# Shaping an antibody Fv against a Taenia asiatica peptidylprolyl isomerase

The site on this Taenia asiatica peptidylprolyl isomerase poses a problem of mixed chemistry. Greasy side chains lie among polar groups on a surface rich in loops, and a binder must cover the former without depriving the latter of hydrogen bonds. All structures here are computed, and every gain or loss in binding is a prediction rather than a measurement.

Target: MKRITRQGHSPFLPSSSDIATIHYVGWYHYGKNHGELFDSSRARNKPIRVSLCHAYPIKAFAVAIKTMKCGEICEIIVFPDYAYYDPHIRRYEIELISFSGILFQGNSSYIIK

Starting Fv: VH: QVQLVQSGAEVKKPGSSVKVSCKASGGTFSNLPISWVRQAPGQGLEWMGWIVPSDGDTNYAQKFQGRVIITADESSNTAYMELNSLKSEDTAVYYCAKEEFYYGPDPPRDYSSYLGIWGQGTMVTVSS VL: DIVLTQTPLSLPVSLGDQASISCRSSQSLEDSFGNNNLHWYLQKPGQSPKLLIYKVSNRYSGVPDRFSGSGSGTDFTLKISRVEAEDLGVYFCSQIDIGIITTFGAGTKLELK

This is the structural model for those sequences.
Amino acid sequence: MKRITRQGHSPFLPSSSDIATIHYVGWYHYGKNHGELFDSSRARNKPIRVSLCHAYPIKAFAVAIKTMKCGEICEIIVFPDYAYYDPHIRRYEIELISFSGILFQGNSSYIIK
Amino acid sequence: QVQLVQSGAEVKKPGSSVKVSCKASGGTFSNLPISWVRQAPGQGLEWMGWIVPSDGDTNYAQKFQGRVIITADESSNTAYMELNSLKSEDTAVYYCAKEEFYYGPDPPRDYSSYLGIWGQGTMVTVSS
Amino acid sequence: DIVLTQTPLSLPVSLGDQASISCRSSQSLEDSFGNNNLHWYLQKPGQSPKLLIYKVSNRYSGVPDRFSGSGSGTDFTLKISRVEAEDLGVYFCSQIDIGIITTFGAGTKLELK
Repeated sequence: MKRITRQGHSPFLPSSSDIATIHYVGWYHYGKNHGELFDSSRARNKPIRVSLCHAYPIKAFAVAIKTMKCGEICEIIVFPDYAYYDPHIRRYEIELISFSGILFQGNSSYIIK
Repeated sequence: QVQLVQSGAEVKKPGSSVKVSCKASGGTFSNLPISWVRQAPGQGLEWMGWIVPSDGDTNYAQKFQGRVIITADESSNTAYMELNSLKSEDTAVYYCAKEEFYYGPDPPRDYSSYLGIWGQGTMVTVSS
Repeated sequence: DIVLTQTPLSLPVSLGDQASISCRSSQSLEDSFGNNNLHWYLQKPGQSPKLLIYKVSNRYSGVPDRFSGSGSGTDFTLKISRVEAEDLGVYFCSQIDIGIITTFGAGTKLELK
């Protein structure tokens, strides 16, 4: 389940060949640990890269990002088979910062779609 | 396990084009990339580009940009590589290879990705 | 682009010898997490390349324990503790990683004296 909390602005959506740059915050959802923060790229002040065709680092990110415009912030509820296959249901806030094709070595370049 | 079976050897004249096929058997293509890699006689391996078969997205090595077209047909489980404006320097064995990808135990940072499954190769000879 | 330089280009051996093959990268292959995405392939005469070692030191399924890999950053080594006839062929190092252009070394031919 996905809910948009801030609208994006790009004319294009990411595709399977793209690498996306995101910020995310993750909480446990339901159960004993409900509402506990378990991870945050914002706390580290370092966005992560997501490979859409590899569904890396987790399947839920790849699925959500393909529906997001640049600058969009969304909230998703993620069941175990779309994440780490443990008994935790998770809530994520995801910000799509940018996306592009493969990185070129040397002077790294991004092609904004 | 998926096996990749390529089309047969070809002899071509300079200036013509070649289209090599790569068919998956024993399974289907995944959403993971299929790469094309060539090897000139007595030389090393040269990566040409890849395709994500499920949606047709491609990336090409700069050397081949504009001359190579990589496509896939999911219904036939087949990927194709077309190389245009052939020169004698394009004489090589052309391989397709499927990426294998695995998560490690430390999910945001740990993974393995490599070309694990290769086709048998297709010899393309360009001579006048 | 990353350049991988292998030495030696030809390595004559007797069966039972120890063999050592070097791969040097023009740029560090270490990612931001400390992983080195350097792999080793063997191409036997008349065959397609086969993966031996992935991510520097991990043996692929079915690869005997006489093969070992080591190194980090720019310098990597493949060792064969006791060369057998089935080990003869051309060895390639390769840099393969998500979102990065794939490259191969020129190869090292392991052959009988």

Numbering is sequential along each chain, not by an antibody scheme. Binder residues are marked VH or VL.

## Trial 1

Problem: The starting design has no reliable placement on the target, so its contacts are unknown. What does VH P33E/N59R/P108L/D110S do?

Solution: It underperforms in silico, and the starting design stays. The variant cannot be placed reliably either, so no contacts explain the decline.

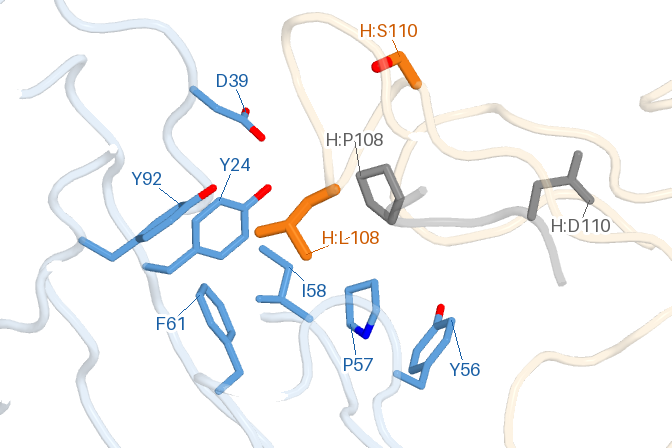
VH P108L/D110S near target Tyr56, Pro57 and Ile58, with old side chains gray, new ones orange and target residues blue. Here and below, any dashes link polar atoms that lie close in one sampled model; some don't hold up in repeat predictions, and the text doesn't count them.

## Trial 2

Problem: Still without known contacts, how does the design respond to VH Y103H/D106R/P107G in CDR-H3?

Solution: The set is computed to be highly favorable and is carried forward. A defined pose emerges, with VH His103 hydrogen-bonding to the target's Ala55 backbone and resting against Ile58, Lys59 and Tyr85. VH Arg106 and Gly107 make only glancing contact. Glycine's flexibility may help the loop settle, but no substitution can be credited alone.

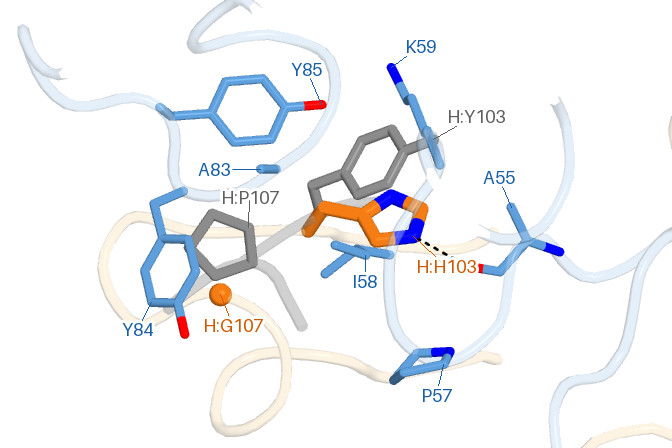
VH Y103H/P107G by target Ala55, Ile58 and Tyr85, with the old binder overlaid on the new pose.

## Trial 3

Problem: VH Val52 meets target Cys53, VH Phe101 covers His54 and Ala55, and VH Gly104 grazes Ala83 to Tyr85. VL Phe33 lies against target Ile48, Tyr56 and Pro57. What follows from VH V52N/F101H/G104I with VL F33L?

Solution: The variant comes out far behind in the prediction and is dropped. Its placement becomes uncertain, perhaps because three nonpolar contacts turn smaller or more polar together.

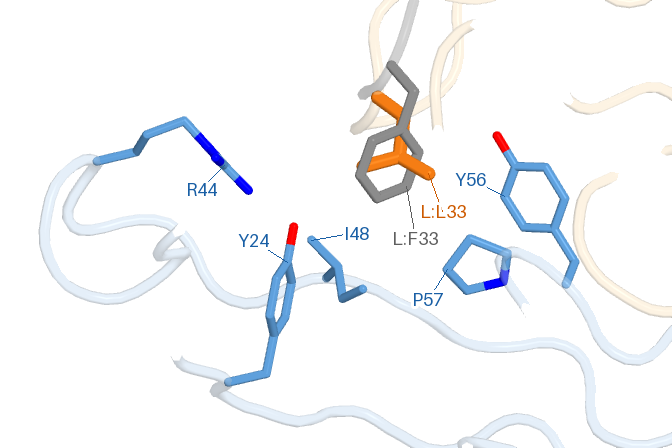
VL F33L near target Ile48, Tyr56 and Pro57.

## Trial 4

Problem: VH Pro33 touches target Cys53, VH Asp55 hydrogen-bonds to Ser16, and VH Pro108 sits against Pro57, Ile58 and Tyr84. VL Ser32 brushes target Ile48 and Tyr56. How does VH P33E/D55L/P108V with VL S32Y fare?

Solution: It is predicted to be very harmful and is discarded. No dependable pose remains. Leucine cannot reproduce the aspartate's hydrogen bond, and losing two prolines may loosen the loops.

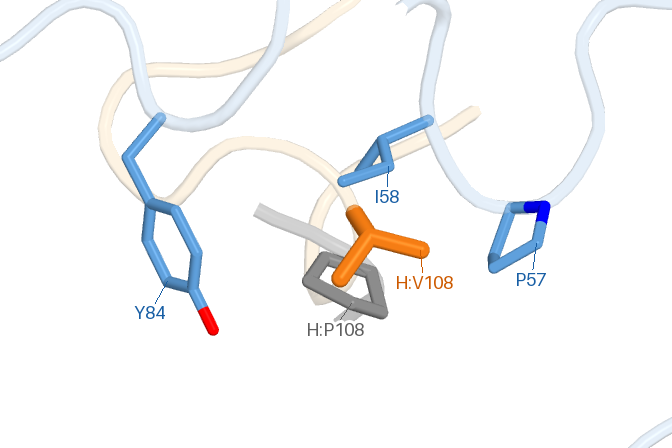
VH P108V by target Pro57, Ile58 and Tyr84, with the variant overlaid on the earlier pose.

## Trial 5

Problem: VH Gly107 skims target Ile58, Ala83 and Tyr84, VL Ile98 contacts Tyr56, and VL Tyr60 has no steady partner. What about VH G107S with VL Y60A/I98L?

Solution: This underperforms badly in silico and is not kept. The pose shifts: VL Leu98 adds contact with target His54, and VH Arg109 forms a salt bridge with Asp39. However, VH His103 loses its bond to target Ala55 and its contact with Lys59, which may matter more.

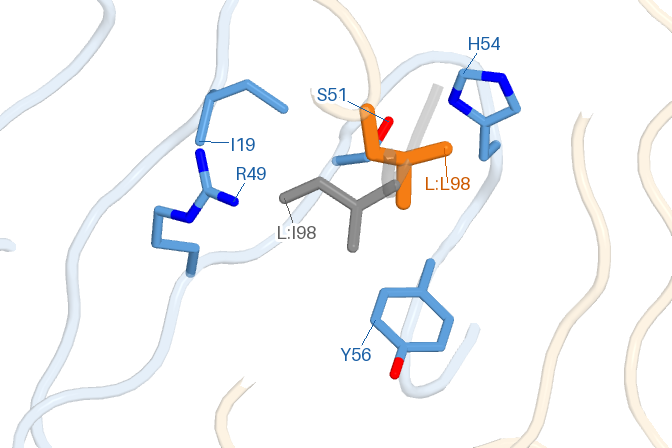
VL I98L near target His54 and Tyr56.

## Trial 6

Problem: VH Ser112, VL Tyr60 and VL Ile96 make no lasting target contact, while VL Ser32 grazes target Ile48 and Tyr56. What comes of VH S112A with VL S32T/Y60A/I96W?

Solution: The combination is predicted to be beneficial and becomes the best design so far. VL Trp96 reaches target His54 and Tyr56, and VL Ile98 gains Val50 and Ser51, although VL Asp97 loses a salt bridge to Arg49. A broad indole suits those two target rings and is a plausible, though unisolated, cause.

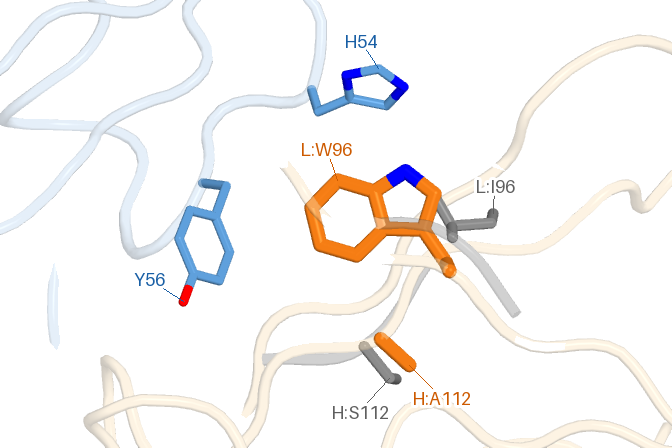
VL I96W and VH S112A near target His54 and Tyr56.

## Trial 7

Problem: VH Tyr111 hydrogen-bonds to the target's His54 backbone and lies against His54, Tyr56 and Pro57. VH Pro33 meets target Cys53, while VH Pro105 and VL Gly99 touch only lightly. What does VH P33Y/P105S/Y111L with VL G99N bring?

Solution: The result is computed to be strongly unfavorable, so nothing is retained. The binder has no clear placement. Leucine lacks both the ring and the hydroxyl of tyrosine, which probably contributes.

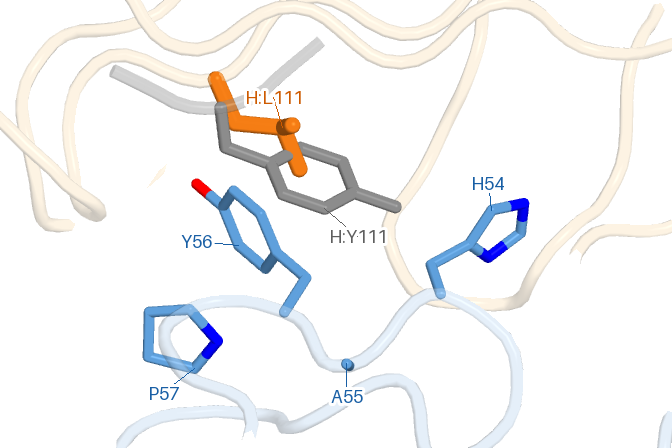
VH Y111L near target His54, Tyr56 and Pro57.

## Trial 8

Problem: VH Asp57 hydrogen-bonds to target Ser15 and Ser17, and VH Asn59 contacts Ile102. VH Phe101 rests on target His54, which VH Glu99 brushes. How does VH D57E/N59D/E99N/F101S compare?

Solution: It falls far behind in the prediction and is set aside. VH Glu57 only grazes the serines, VH Asp59 meets target Leu103 instead, and VH Ser101 has no steady contact. Glutamate may be too long for those hydrogen bonds, and serine too small to cover His54.

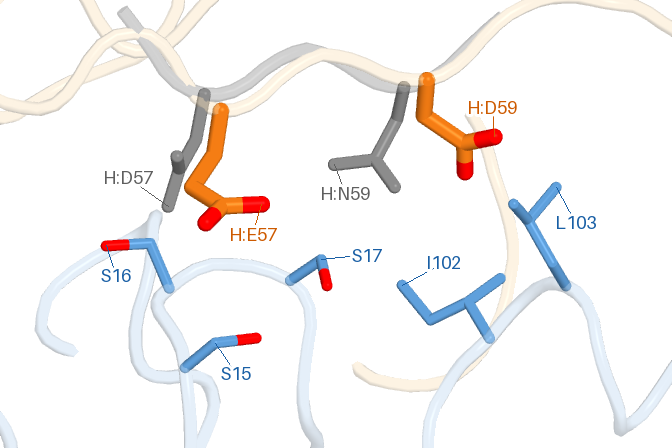
VH D57E/N59D by target Ser15, Ser17 and Ile102, with the old binder overlaid on the new pose.

## Trial 9

Problem: VL Ile98 now contacts target Ile19, Arg49, Val50, Ser51 and Tyr56. VH Gly107 skims target Pro57, Ile58, Ala83 and Tyr84, and VH Ser113 skims His54. What is the effect of VH G107I/S113H with VL I98G?

Solution: The prediction is sharply deleterious, and the set is dropped. The pose is no longer trustworthy. Glycine removes a well-connected side chain, while the two larger residues may crowd the interface.

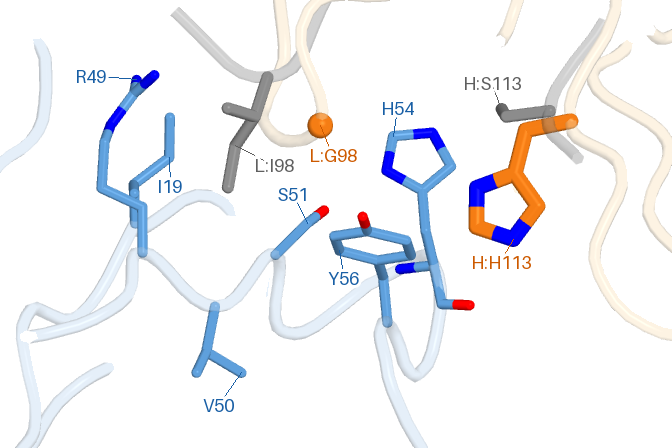
VL I98G and VH S113H near target Val50, His54 and Tyr56.

## Trial 10

Problem: VH Asn59 and VL Ile101 both touch target Ile102, and VL Phe33 covers Ile48, Tyr56 and Pro57. What happens with VH N59S and VL F33D/I101Y?

Solution: The variant underperforms by a wide margin in silico and is not adopted. It cannot be positioned with confidence. A carboxylate on a largely nonpolar patch is likely costly, since it must shed water with little in return.

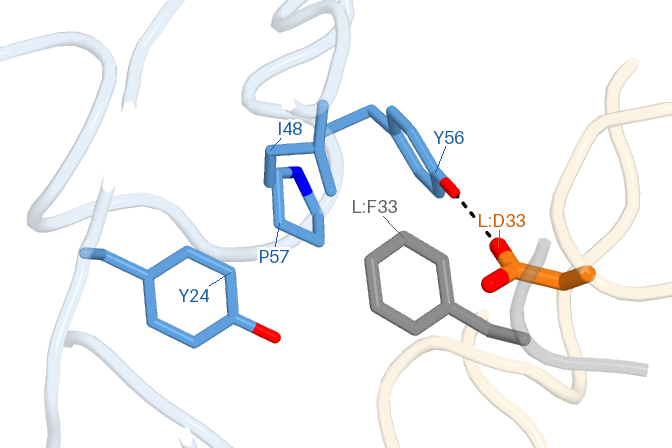
VL F33D near target Ile48, Tyr56 and Pro57.

## Trial 11

Problem: VH Ser54 has no steady partner, VH Phe101 contacts target His54, and VH His103 bonds to the Ala55 backbone beside Ile58, Lys59 and Tyr85. Where does VH S54W/F101W/H103Y lead?

Solution: It is computed to be markedly unfavorable and is discarded. Yet VH Tyr103 keeps the histidine's contacts, and VH Trp101 spans target Cys53 to Ala55. VL Ile98 loses target Val50 and Ser51, but the contacts do not readily explain so large a decline.

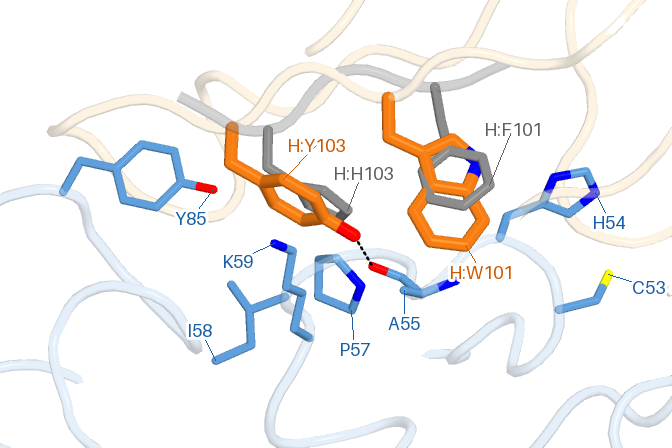
VH H103Y/F101W near target His54, Ala55 and Tyr85.

## Trial 12

Problem: VH Leu32 makes no steady contact, and VL Ile101 touches target Ile102. What does VH L32R with VL I101T change?

Solution: The pair comes out ahead in the prediction and is carried forward. Neither new residue steadily touches the target. VH Phe101 regains target Ala55, while VH Trp50 loses Ile102. Polar side chains may suit these positions better, though the contacts give no clear explanation.

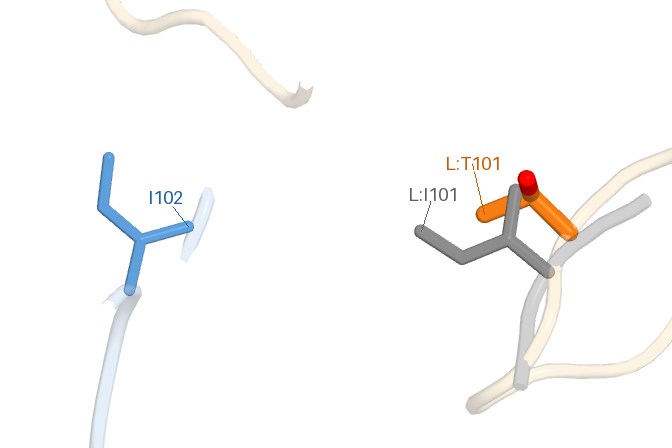
VL I101T near target Ile102.

## Trial 13

Problem: VH Pro108 lies against target Pro57, Ile58 and Tyr84, VH Ser113 brushes His54, and VL Phe33 covers Ile48, Tyr56 and Pro57. How does VH P108G/S113T with VL F33L perform?

Solution: It is predicted to be severely harmful and is not kept. VH Gly108 trades its packing for a backbone hydrogen bond with target Ala83, VL Leu33 retains only Pro57, and VH Trp50 loses His54. One new bond apparently cannot repay the lost surface.

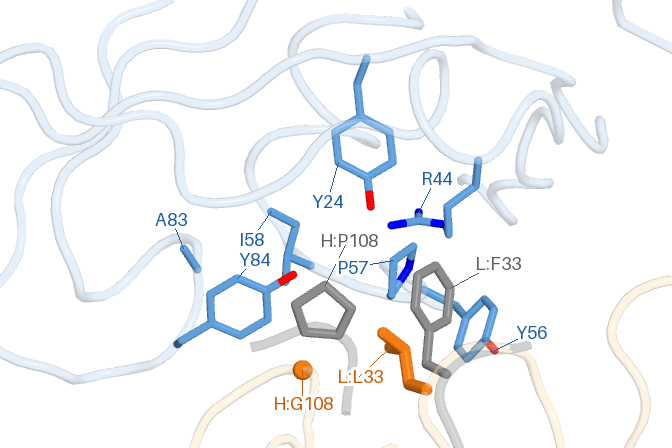
VL F33L and VH P108G near target Tyr56, Pro57 and Ala83.

## Trial 14

Problem: VH Glu99 and VL Trp96 now hydrogen-bond to target His54, VH Pro33 touches Cys53 and His54, and VL Phe33 keeps its patch. What results from VH P33I/E99L with VL F33V/W96V?

Solution: The variant trails far behind in the prediction and is dropped. No reliable pose survives. These aliphatic side chains can supply neither hydrogen bond to His54, and two aromatic faces also disappear.

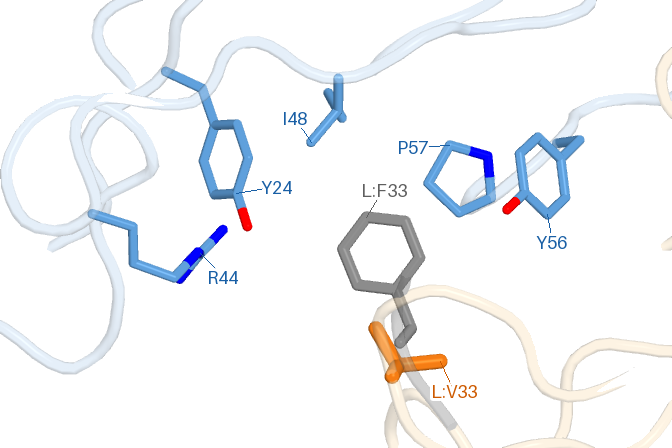
VL F33V by target Ile48, Tyr56 and Pro57, with the variant overlaid on the earlier pose.

## Trial 15

Problem: VH Val52 meets target Cys53, VH Glu99 bonds to His54, VH Gly104 grazes Ala83 to Tyr85, and VL Phe33 covers Ile48, Tyr56 and Pro57. What about VH V52I/E99G/G104E with VL F33A?

Solution: A strongly deleterious effect is predicted, and the best design so far stands. Placement is again uncertain. Removing both a histidine partner and a phenyl ring may leave too little to hold the pose.

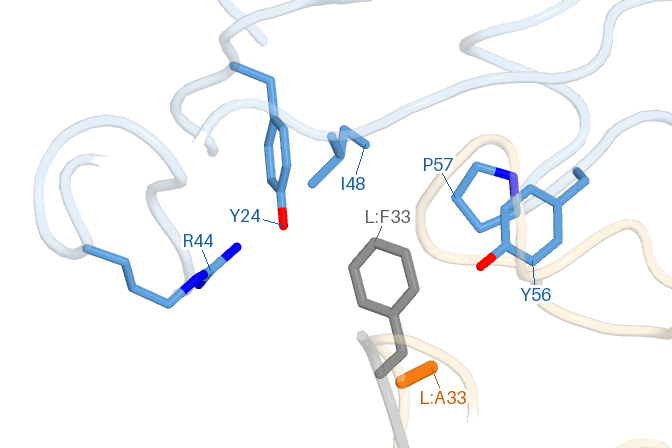
VL F33A by target Ile48, Tyr56 and Pro57, with the variant overlaid on the earlier pose.

## Trial 16

Problem: VH Arg106 and Gly107 touch the target lightly around Tyr84, while VH Pro108 rests on Pro57, Ile58 and Tyr84. What does VH R106S/G107I/P108G do?

Solution: It underperforms in silico and is set aside. VH Ile107 finds target Phe38 and Arg90, but VH Gly108 only skims Pro57 and Ile58. VH His103 loses target Tyr85 and VH Tyr111 loses Pro57, suggesting that the loop reaches outward at the expense of its central fit.

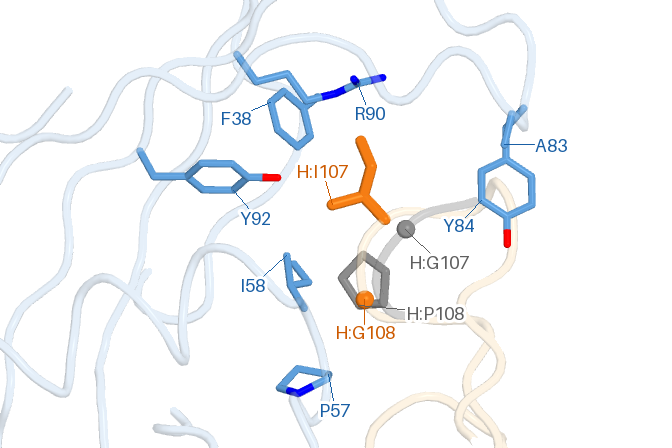
VH G107I/P108G near target Phe38, Pro57, Ile58 and Arg90.

## Trial 17

Problem: VH Phe101 spans target Cys53 to Ala55, VH His103 bonds to the Ala55 backbone beside Lys59, and VH Gly107 and Ser113 make light contact. How does VH F101M/H103R/G107S/S113N fare?

Solution: It is computed to be highly unfavorable and is discarded. The pose becomes doubtful. Flexible chains replace two rings, and VH Arg103 may be repelled by target Lys59.

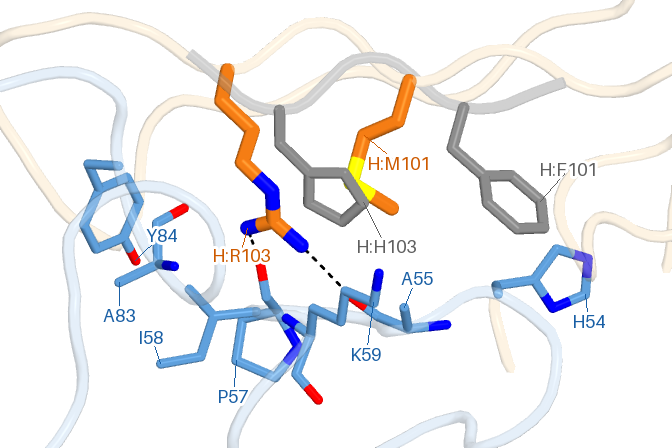
VH H103R/F101M near target His54, Ala55 and Lys59.

## What this target wants from a binder

The overall best is the trial 12 design, which carries VH L32R/Y103H/D106R/P107G/S112A and VL S32T/Y60A/I96W/I101T. It far outperforms the start in silico, and its modelled interface is confident.

Final Fv: VH: QVQLVQSGAEVKKPGSSVKVSCKASGGTFSNRPISWVRQAPGQGLEWMGWIVPSDGDTNYAQKFQGRVIITADESSNTAYMELNSLKSEDTAVYYCAKEEFYHGPRGPRDYASYLGIWGQGTMVTVSS VL: DIVLTQTPLSLPVSLGDQASISCRSSQSLEDTFGNNNLHWYLQKPGQSPKLLIYKVSNRASGVPDRFSGSGSGTDFTLKISRVEAEDLGVYFCSQWDIGITTTFGAGTKLELK

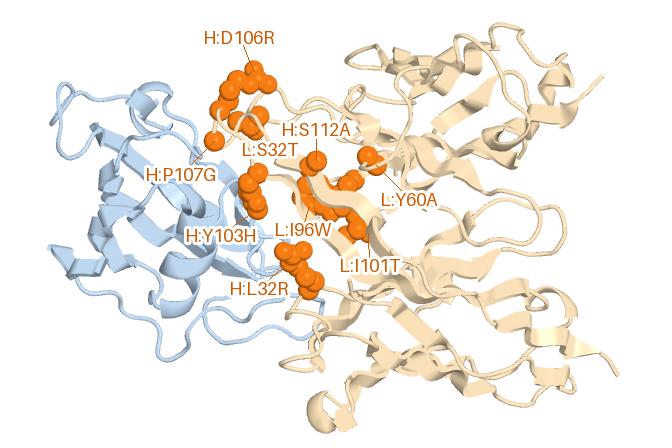
The whole final complex, with the target pale blue, the binder pale orange and side chains that differ from the start as orange spheres.

The predictions favor rings around the target's Cys53 to Lys59 stretch: VH Pro33, Trp50, Phe101, His103, Pro108 and Tyr111, with VL Phe33 and Trp96. Nonpolar VH Val52 meets target Cys53, and VL Ile98 covers the neighbouring strands.

They also favor well-placed hydrogen bonds. VH Glu99 and VL Trp96 engage target His54, VH His103 and Tyr111 reach the target backbone, and VL Asp31 bonds to Tyr56. The short carboxylates of VH Asp55 and Asp57 suit target Ser15 to Ser17.

The predictions argue against shrinking or charging VL Phe33, enlarging VH Gly104 or Gly107, replacing VH Pro33 or Pro108, and giving up central contacts for peripheral ones. Because every trial combines substitutions, these preferences are inferences from groups of changes.